# A nanobody against a phage head-tail adaptor

The chemical problem on this Eubacteriales phage head-tail adaptor is that aromatic rings lie right beside acidic side chains. A binder has to cover the rings without stripping water from the carboxylates and leaving them unpaired. The structures and binding effects described here may be plausible, but all are predictions, not measurements.

Target: MNFWYNKTVYKTTKTIIKNQIGQLIEIYKKDDAFKADIQPIDEKALKTSWGYDIKSSLQMFSDEDLLVNEILVNDNKTYKIEKKIPWDDYNIYAILESDTEIYEEDK

Starting nanobody: QLQLVESGGGLVQAGGSLRLSCTASGSTSIIGWFRQGPGKEREFVAKIFVAVGITYYADSVKGRFTISRDNAKNTLYLQMNSLKSEDTAVYYCAAAPSGFPDTVVWGKGTRVTVSS

Predicted starting complex, target first:
């Protein structure tokens, strides 16, 4: 476990299920967890890292290698990765709160 | 192996200022300050993600302390202003060496005493 990161974040897996009336619907389920540091994007970070056209208000530092548009869960909220900046020792992600709901039925 | 050497600790009156230094013997990916007050657990103070220059502060020191780094000297600083008795602690430099971001190397610490 990385000493420098203290937030638990879950990856998600998108899949298709059949609902009670037989319709195919797309859902997201929690997958593996990882540790990250999540903090606000301030003026310095906008100027030096993200640019002023970024929509996200939060940035996430992690060892985890993720893709733009992946859906993440932290503290019962969902986030979408808007932008990734890879560095040798960690990755930095701009994350935007999303309205994606997490499916919680066992299977 | 990465070595961290702190300096600049001492006795200071409440409301005063002090600057701590930490010289690193090698390249670091994350570097910061922790402190341990009498009878307390070691706590986070501030850190820098070195490649991007992004800083983060504990709420208790935000606005009073400033973390910075001199690249040429490979030296980390903590400027501490408006010191309070609650800031009395041993201050430790800590870093993740480049290539080992899931690790931590500690300095020996430098003592700061804030008198009322």
């Amino acid at each position: 476990m990385n000493f420098w990161y203290n937030k638990t974040v879950y990856k998600t897996t998108k899949t298709i299920i059949k609902n009670q009336i037989g319709q195919l619907i797309e859902i997201y389920k929690k997958d593996d967890a990882f540790k990250a540091d999540i903090q606000p994007i301030d003026e310095k970070a906008l100027k030096t890292s993200w640019g002023y056209d970024i929509k996200s208000s939060l940035q996430m530092f992690s060892d985890e290698d993720l893709l733009v548009n992946e859906i993440l869960v932290n503290d019962n909220k969902t986030y979408k990765i808007e932008k990734k900046i890879p560095w040798d020792d960690y990755n930095i992600y701009a994350i935007l709160e999303s309205d994606t709901e997490i499916y919680e039925e066992d299977k | 192996q990465l070595q961290l050497v702190e300096s600049g600790g001492g006795l200071v009156q409440a409301g005063g200022s002090l600057r701590l230094s930490c010289t690193a013997s090698g390249s670091t990916s994350i570097i910061g300050w922790f402190r341990q007050g009498p009878g307390k657990e070691r706590e986070f103070v501030a850190k820098i993600f070195v490649a991007v220059g992004i800083t983060y502060y504990a709420d208790s020191v935000k606005g009073r302390f400033t973390i910075s780094r001199d690249n040429a000297k490979n030296t980390l600083y903590l400027q501490m202003n408006s010191l309070k008795s609650e800031d009395t602690a041993v201050y430790y430099c800590a870093a993740a060496p480049s290539g080992f971001p899931d690790t931590v190397v500690w300095g020996k610490g430098t003592r700061v005493t804030v008198s009322s």

Numbering runs sequentially along each chain, with no antibody scheme. Every edit is on the nanobody, and each candidate is built from and compared with the best design so far, the incumbent.

## The acidic loop and its aromatic neighbours

According to the structural model, S29N with A94L decreases binding. In the incumbent, S29 rests against target D89 and A94 against target W4. Leucine may crowd the tryptophan, but the candidate has no reliable pose in which to check.

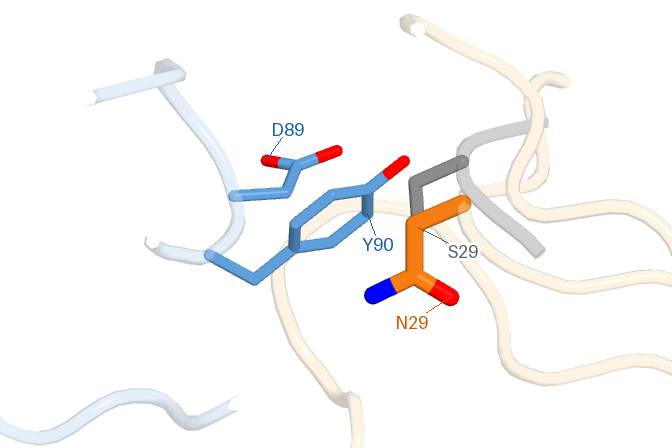
S29N near target D89 and Y90, with the old side chain gray, the new one orange and target residues blue. Throughout, dashed lines are the polar contacts of just the one model drawn; some don't hold up in repeat predictions, and the text doesn't count them.

With S29Y and A51Y, predicted binding goes down. Small side chains touching target D89 and W87, respectively, both become large rings. Lack of room is a reasonable guess, though the new complex cannot be placed with confidence.

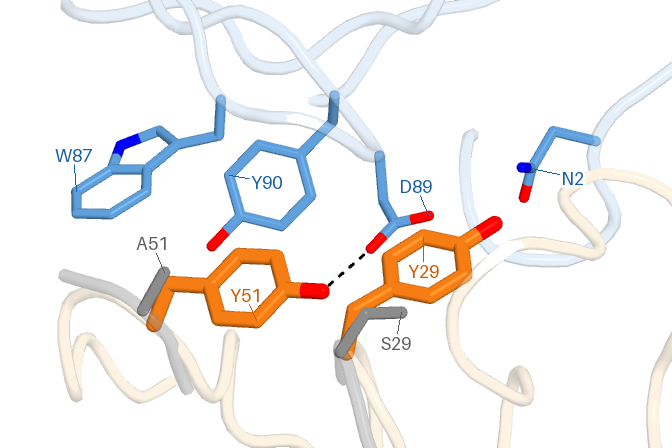
A51Y and S29Y with target W87, D89 and Y90.

Once P101R and D102H are made, the modelled interaction is undermined. Binder P101 lies against target D89, and D102 against target N2. Arginine looks a natural partner for aspartate, but losing proline may loosen the loop. The new contacts are uncertain.

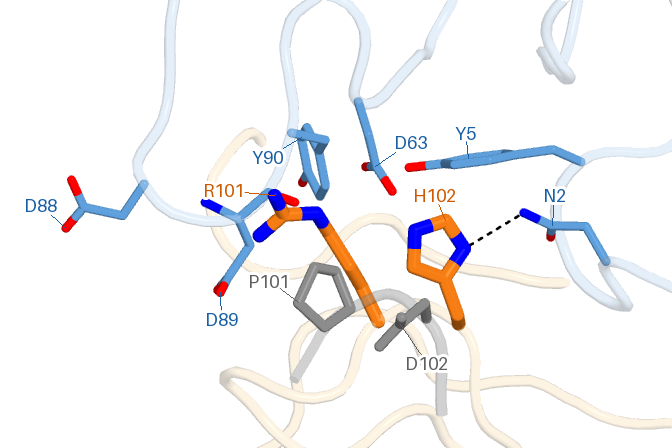
P101R and D102H with target N2, D63 and D89.

Predicted binding with F49V and S98F worsens. Binder F49 sits among target Y5, F61 and Y90, whereas S98 only grazes target D89. No dependable pose emerges, but valine is probably too short to fill that aromatic cluster.

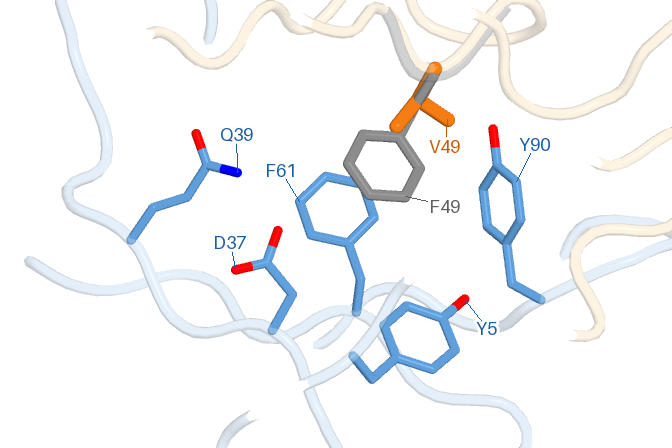
F49V laid onto the earlier pose, among target Y5, F61 and Y90.

For the S29T and F49Y candidate, the computed strength of binding grows, and it becomes the incumbent. T29 keeps the contact with target D89 and adds a hydrogen bond to it. Y49 gives up target Y5, stays against F61 and Y90, and hydrogen-bonds to target D37. Each edit pairs a carboxylate while retaining packing, so either could explain the gain.

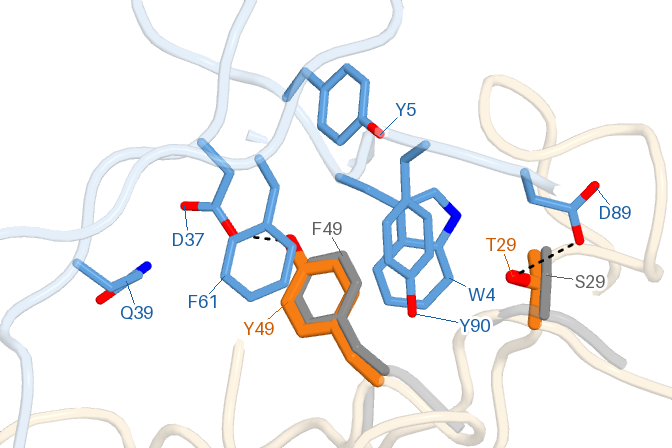
F49Y and S29T with target D37, F61, D89 and Y90.

## Around the target's N-terminus

Basically, A96S with D102Y pushes predicted binding downward. S96 trades packing on target W4 for a hydrogen bond. Y102 reaches target N2 and hydrogen-bonds to target D63, which the aspartate only brushed. However, binder P101 leaves target D89, and binder T103 loses its backbone hydrogen bond to W4. The additions apparently fail to repay those losses.

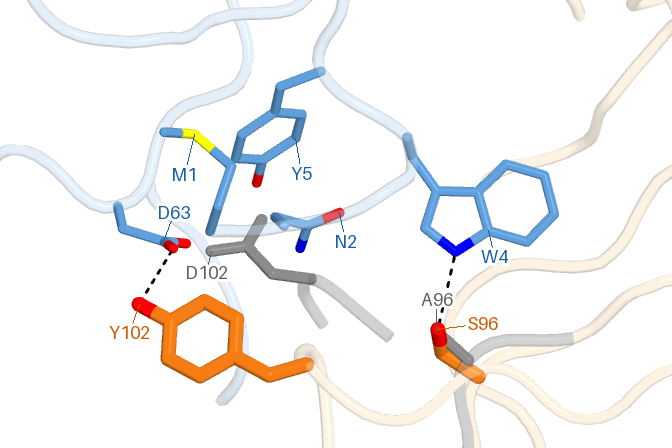
D102Y and A96S with target N2, W4 and D63.

In the model, Y49F with A96V sharply decreases binding. The reversion removes the hydroxyl that bonds to target D37, while valine adds bulk beside target W4. The pose is unresolved, but the starting design docks with F49, so valine probably shares the blame.

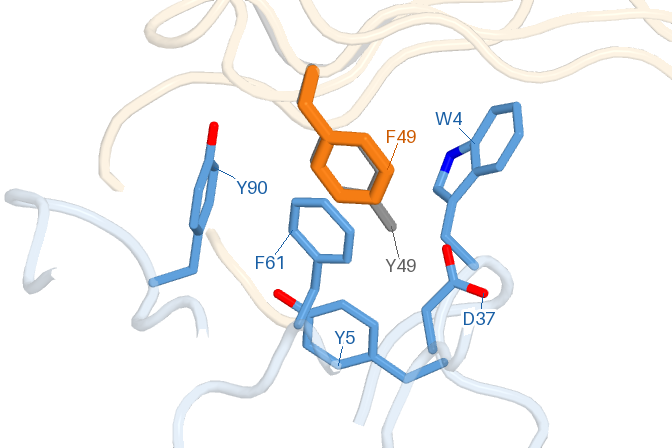
Y49F with target D37, F61 and Y90.

What happens with I30L and Y49M is that expected binding goes far down, leaving no trustworthy pose. Leucine moves the branch point of a side chain touching target W4. Methionine offers neither a ring for target F61 and Y90 nor a hydroxyl for D37.

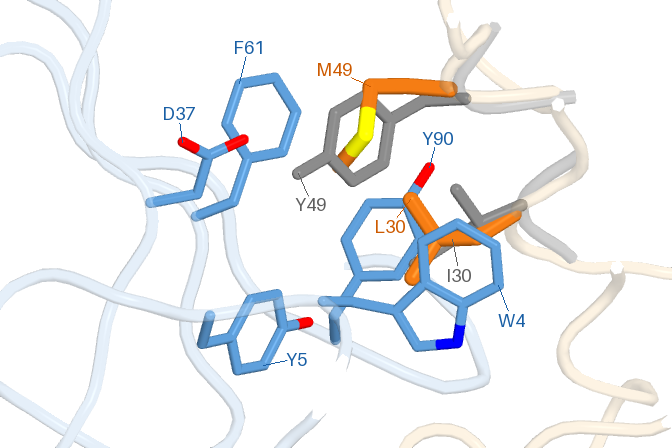
Y49M and I30L with target W4, D37, F61 and Y90.

Once I30V and A96T are made, the predicted interaction is strengthened, and both edits carry forward. The old residues both pack against target W4. Now V30 keeps that contact, T96 hydrogen-bonds to W4, and both touch target M1. Binder T29 also gains target M1 and Y90, and binder P101 forms a main-chain hydrogen bond with M1, although binder A94 and T103 lose their hold on W4. Enclosing the target's first residue plausibly outweighs that cost.

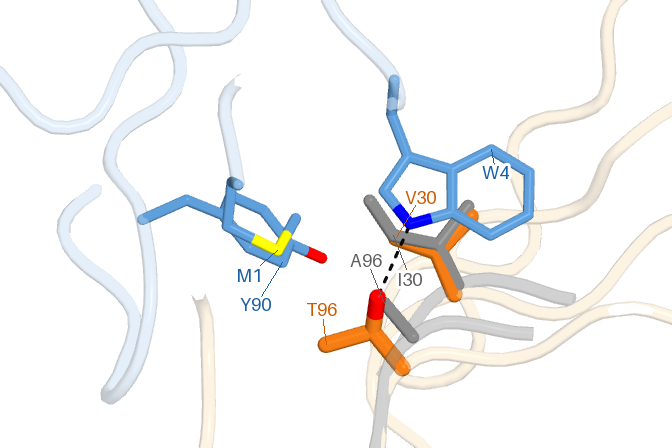
I30V and A96T with target M1, W4 and Y90.

Modelled binding with V30I and T96S worsens. The pose shifts: I30 touches target W4 and Q39, and S96 lies against W4 without the hydrogen bond. Binder positions 29, 30 and 96 all release target M1, P101 loses its bond to it, and T29 leaves target Y90. Threonine's methyl group may help organise this corner.

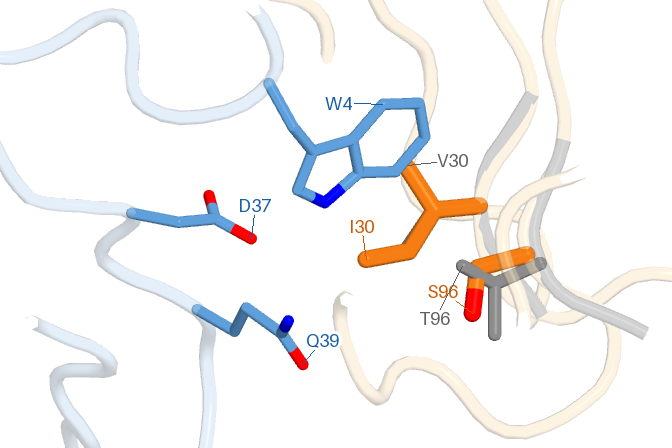
V30I and T96S near target W4, D37 and Q39, with the old binder laid onto the new pose.

For V30M, Y49L and G99K, the computed strength of binding shrinks greatly. The edits lengthen the side chain against target M1 and W4, remove the phenol serving target D37, F61 and Y90, and replace a glycine whose backbone bonds to target D89. Without a credible pose, the cause stays open.

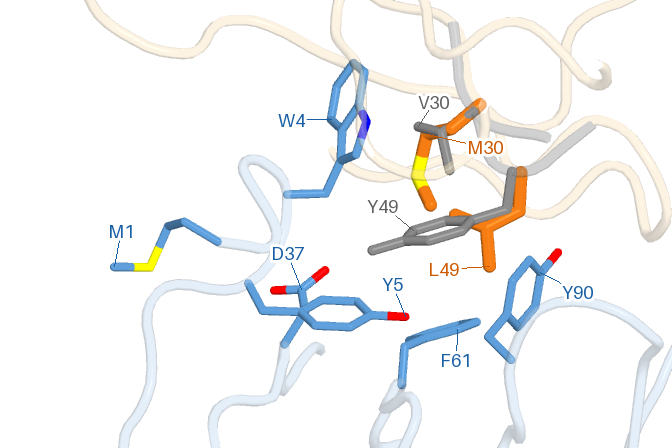
Y49L and V30M with target M1, W4, D37 and F61.

Together, V30I and P101K push predicted binding downward. I30 keeps target W4 but loses M1. K101 abandons proline's contacts with M1 for a backbone hydrogen bond to target N2 and packing against D63. Binder T29 also loses target M1, Y90 and its bond to D89, suggesting that proline supports the surrounding arrangement.

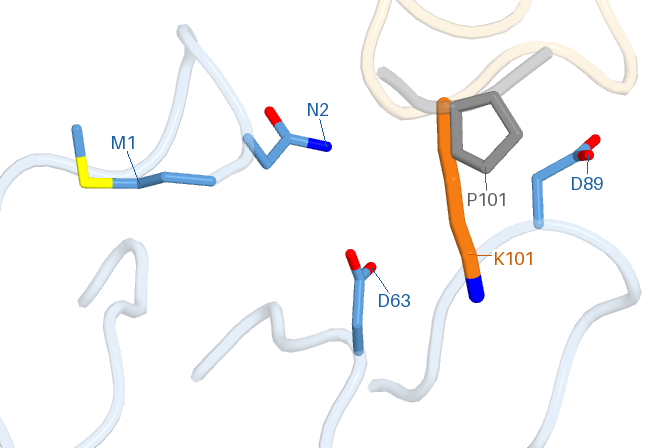
P101K with target M1, N2, D63 and D89.

According to the model, T96I with G99V greatly decreases binding. Isoleucine cannot make threonine's hydrogen bond to target W4, and valine may restrict the backbone that bonds to target D89. Both are inferences, since the candidate has no settled placement.

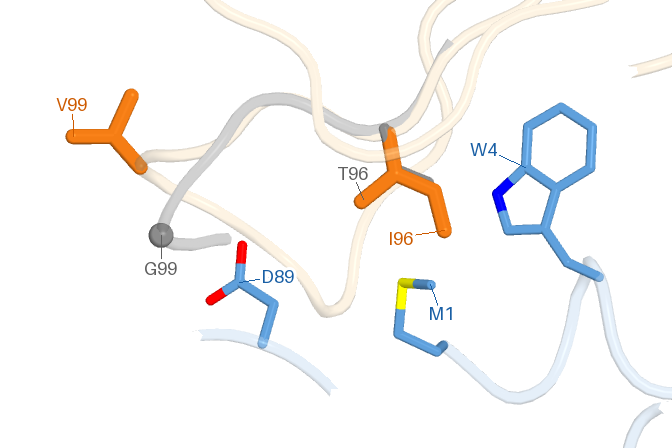
T96I and G99V laid onto the earlier pose, near target M1, W4 and D89.

## The polar rim and the hydrophobic patches

With Y56S, P97K and G99Y, predicted binding goes up, giving a new incumbent. S56 replaces packing against target Q39 with a hydrogen bond. Y99 preserves the backbone bond to target D89 while lying against and hydrogen-bonding to D88. K97, like the proline, only skims D89, though its charge may suit this acidic loop. No single edit can take the credit.

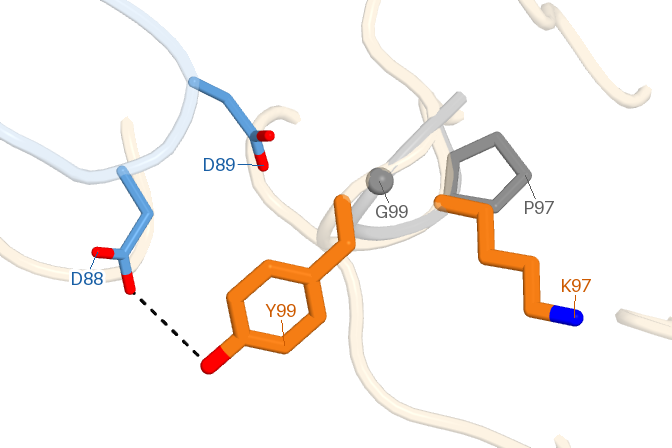
G99Y and P97K with target D88 and D89.

Once A51N and A94W are made, the modelled interaction is badly undermined. A51 sits against target W87, where a polar amide may be costly to bury. A94 by now scarcely reaches target W4, but that need not mean there is room for an indole. The resulting geometry is uncertain.

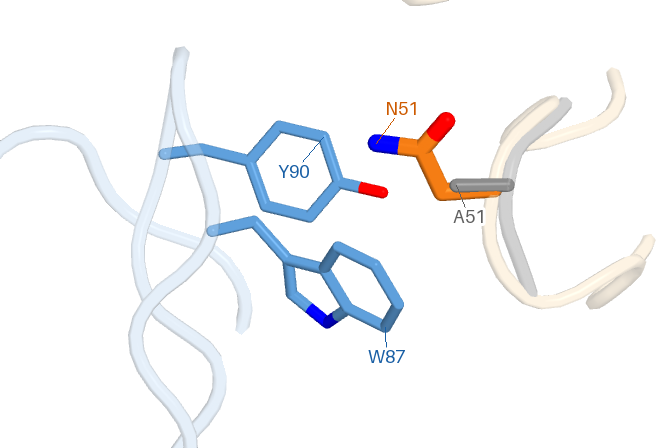
A51N with target W87 and Y90.

Expected binding with T29I, V52N and S56T worsens severely, and no clear pose remains. Position 29 loses its hydroxyl for target D89, and position 52 turns polar against target W87 and I92. Either seems likelier to hurt than T56, which retains a hydroxyl for target Q39.

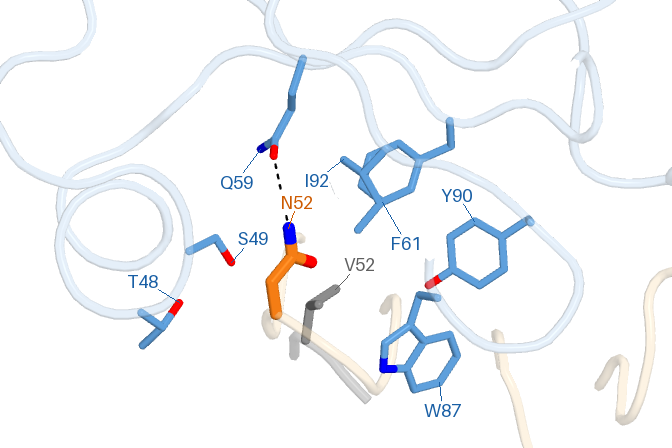
V52N with target F61, W87 and I92.

For V30D and Y99R, the predicted strength of binding shrinks drastically. Arginine might suit target D88 and D89 in tyrosine's place, but aspartate brings a charge to where valine meets target M1 and W4. Burying it is the likelier problem, although no reliable structure confirms this.

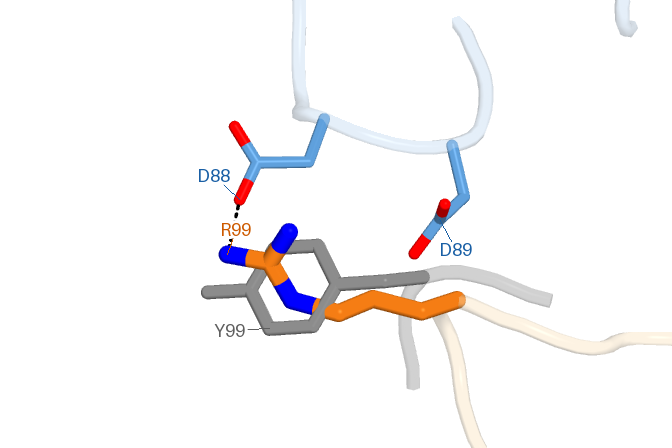
Y99R with target D88 and D89.

Basically, V30I with Y99G leaves computed binding about where it is, and the incumbent stays. I30 here retains target M1 and W4, though binder T96 loses its packing on W4. G99 gives up target D88 but keeps the backbone bond to D89. Unless the edits offset each other, tyrosine's extra contacts are worth little.

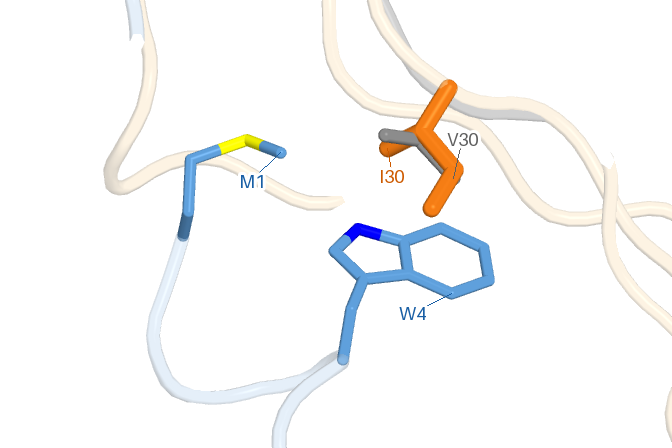
V30I with target M1 and W4.

The model has Y49S, Y99S and P101E decreasing binding steeply, with no convincing pose. The serines remove the rings lying against target F61 and Y90 and against D88. Glutamate replaces the proline beside target M1 and D89, where its charge may be repelled.

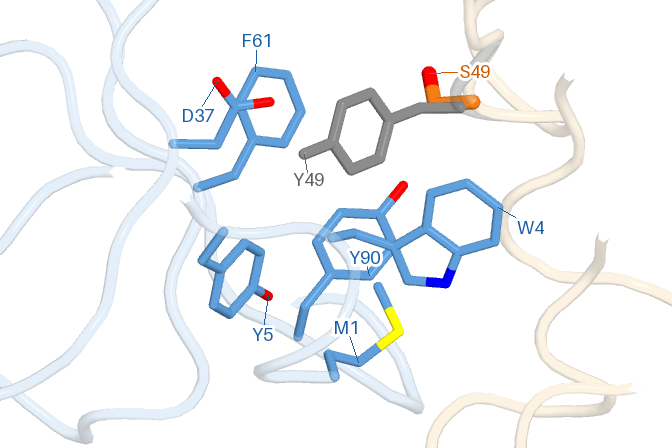
Y49S laid onto the earlier pose, near target D37, F61 and Y90.

## The whole interface

The best design carries S29T, I30V, F49Y, Y56S, A96T, P97K and G99Y. It is predicted to bind far better than the start, with a confidently modelled interface.

Final nanobody: QLQLVESGGGLVQAGGSLRLSCTASGSTTVIGWFRQGPGKEREFVAKIYVAVGITSYADSVKGRFTISRDNAKNTLYLQMNSLKSEDTAVYYCAATKSYFPDTVVWGKGTRVTVSS

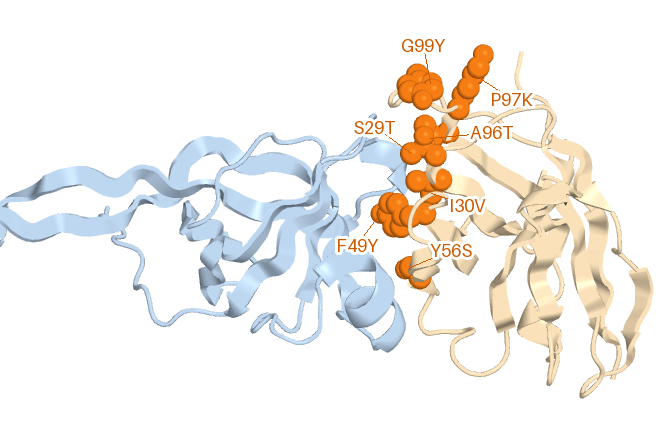
The final complex, with the target pale blue, the binder pale orange and side chains that differ from the start as orange spheres.

The predictions favor a close fit around target M1 and W4, using a compact hydrophobic residue at binder position 30, threonine at 96 and proline at 101. Binder F34, V104 and W106 cover target F3, and binder K47 forms a salt bridge with target D37, though no candidate tests these residues.

Where acids border rings, the predictions favor side chains that both pack and offer a hydroxyl: tyrosine at 49 for target D37, F61 and Y90, and threonine at 29 for target D89. Small nonpolar residues at 51 and 52 suit target W87, serine at 56 can pair with target Q39, and either glycine or tyrosine serves at 99.

Because the edits come in groups, these preferences are inferences. They argue against losing the ring at 49, adding bulk at 29 or 94, placing a purely hydrophobic branched side chain at 96, replacing the proline at 101, or putting polar groups at 30, 51 and 52.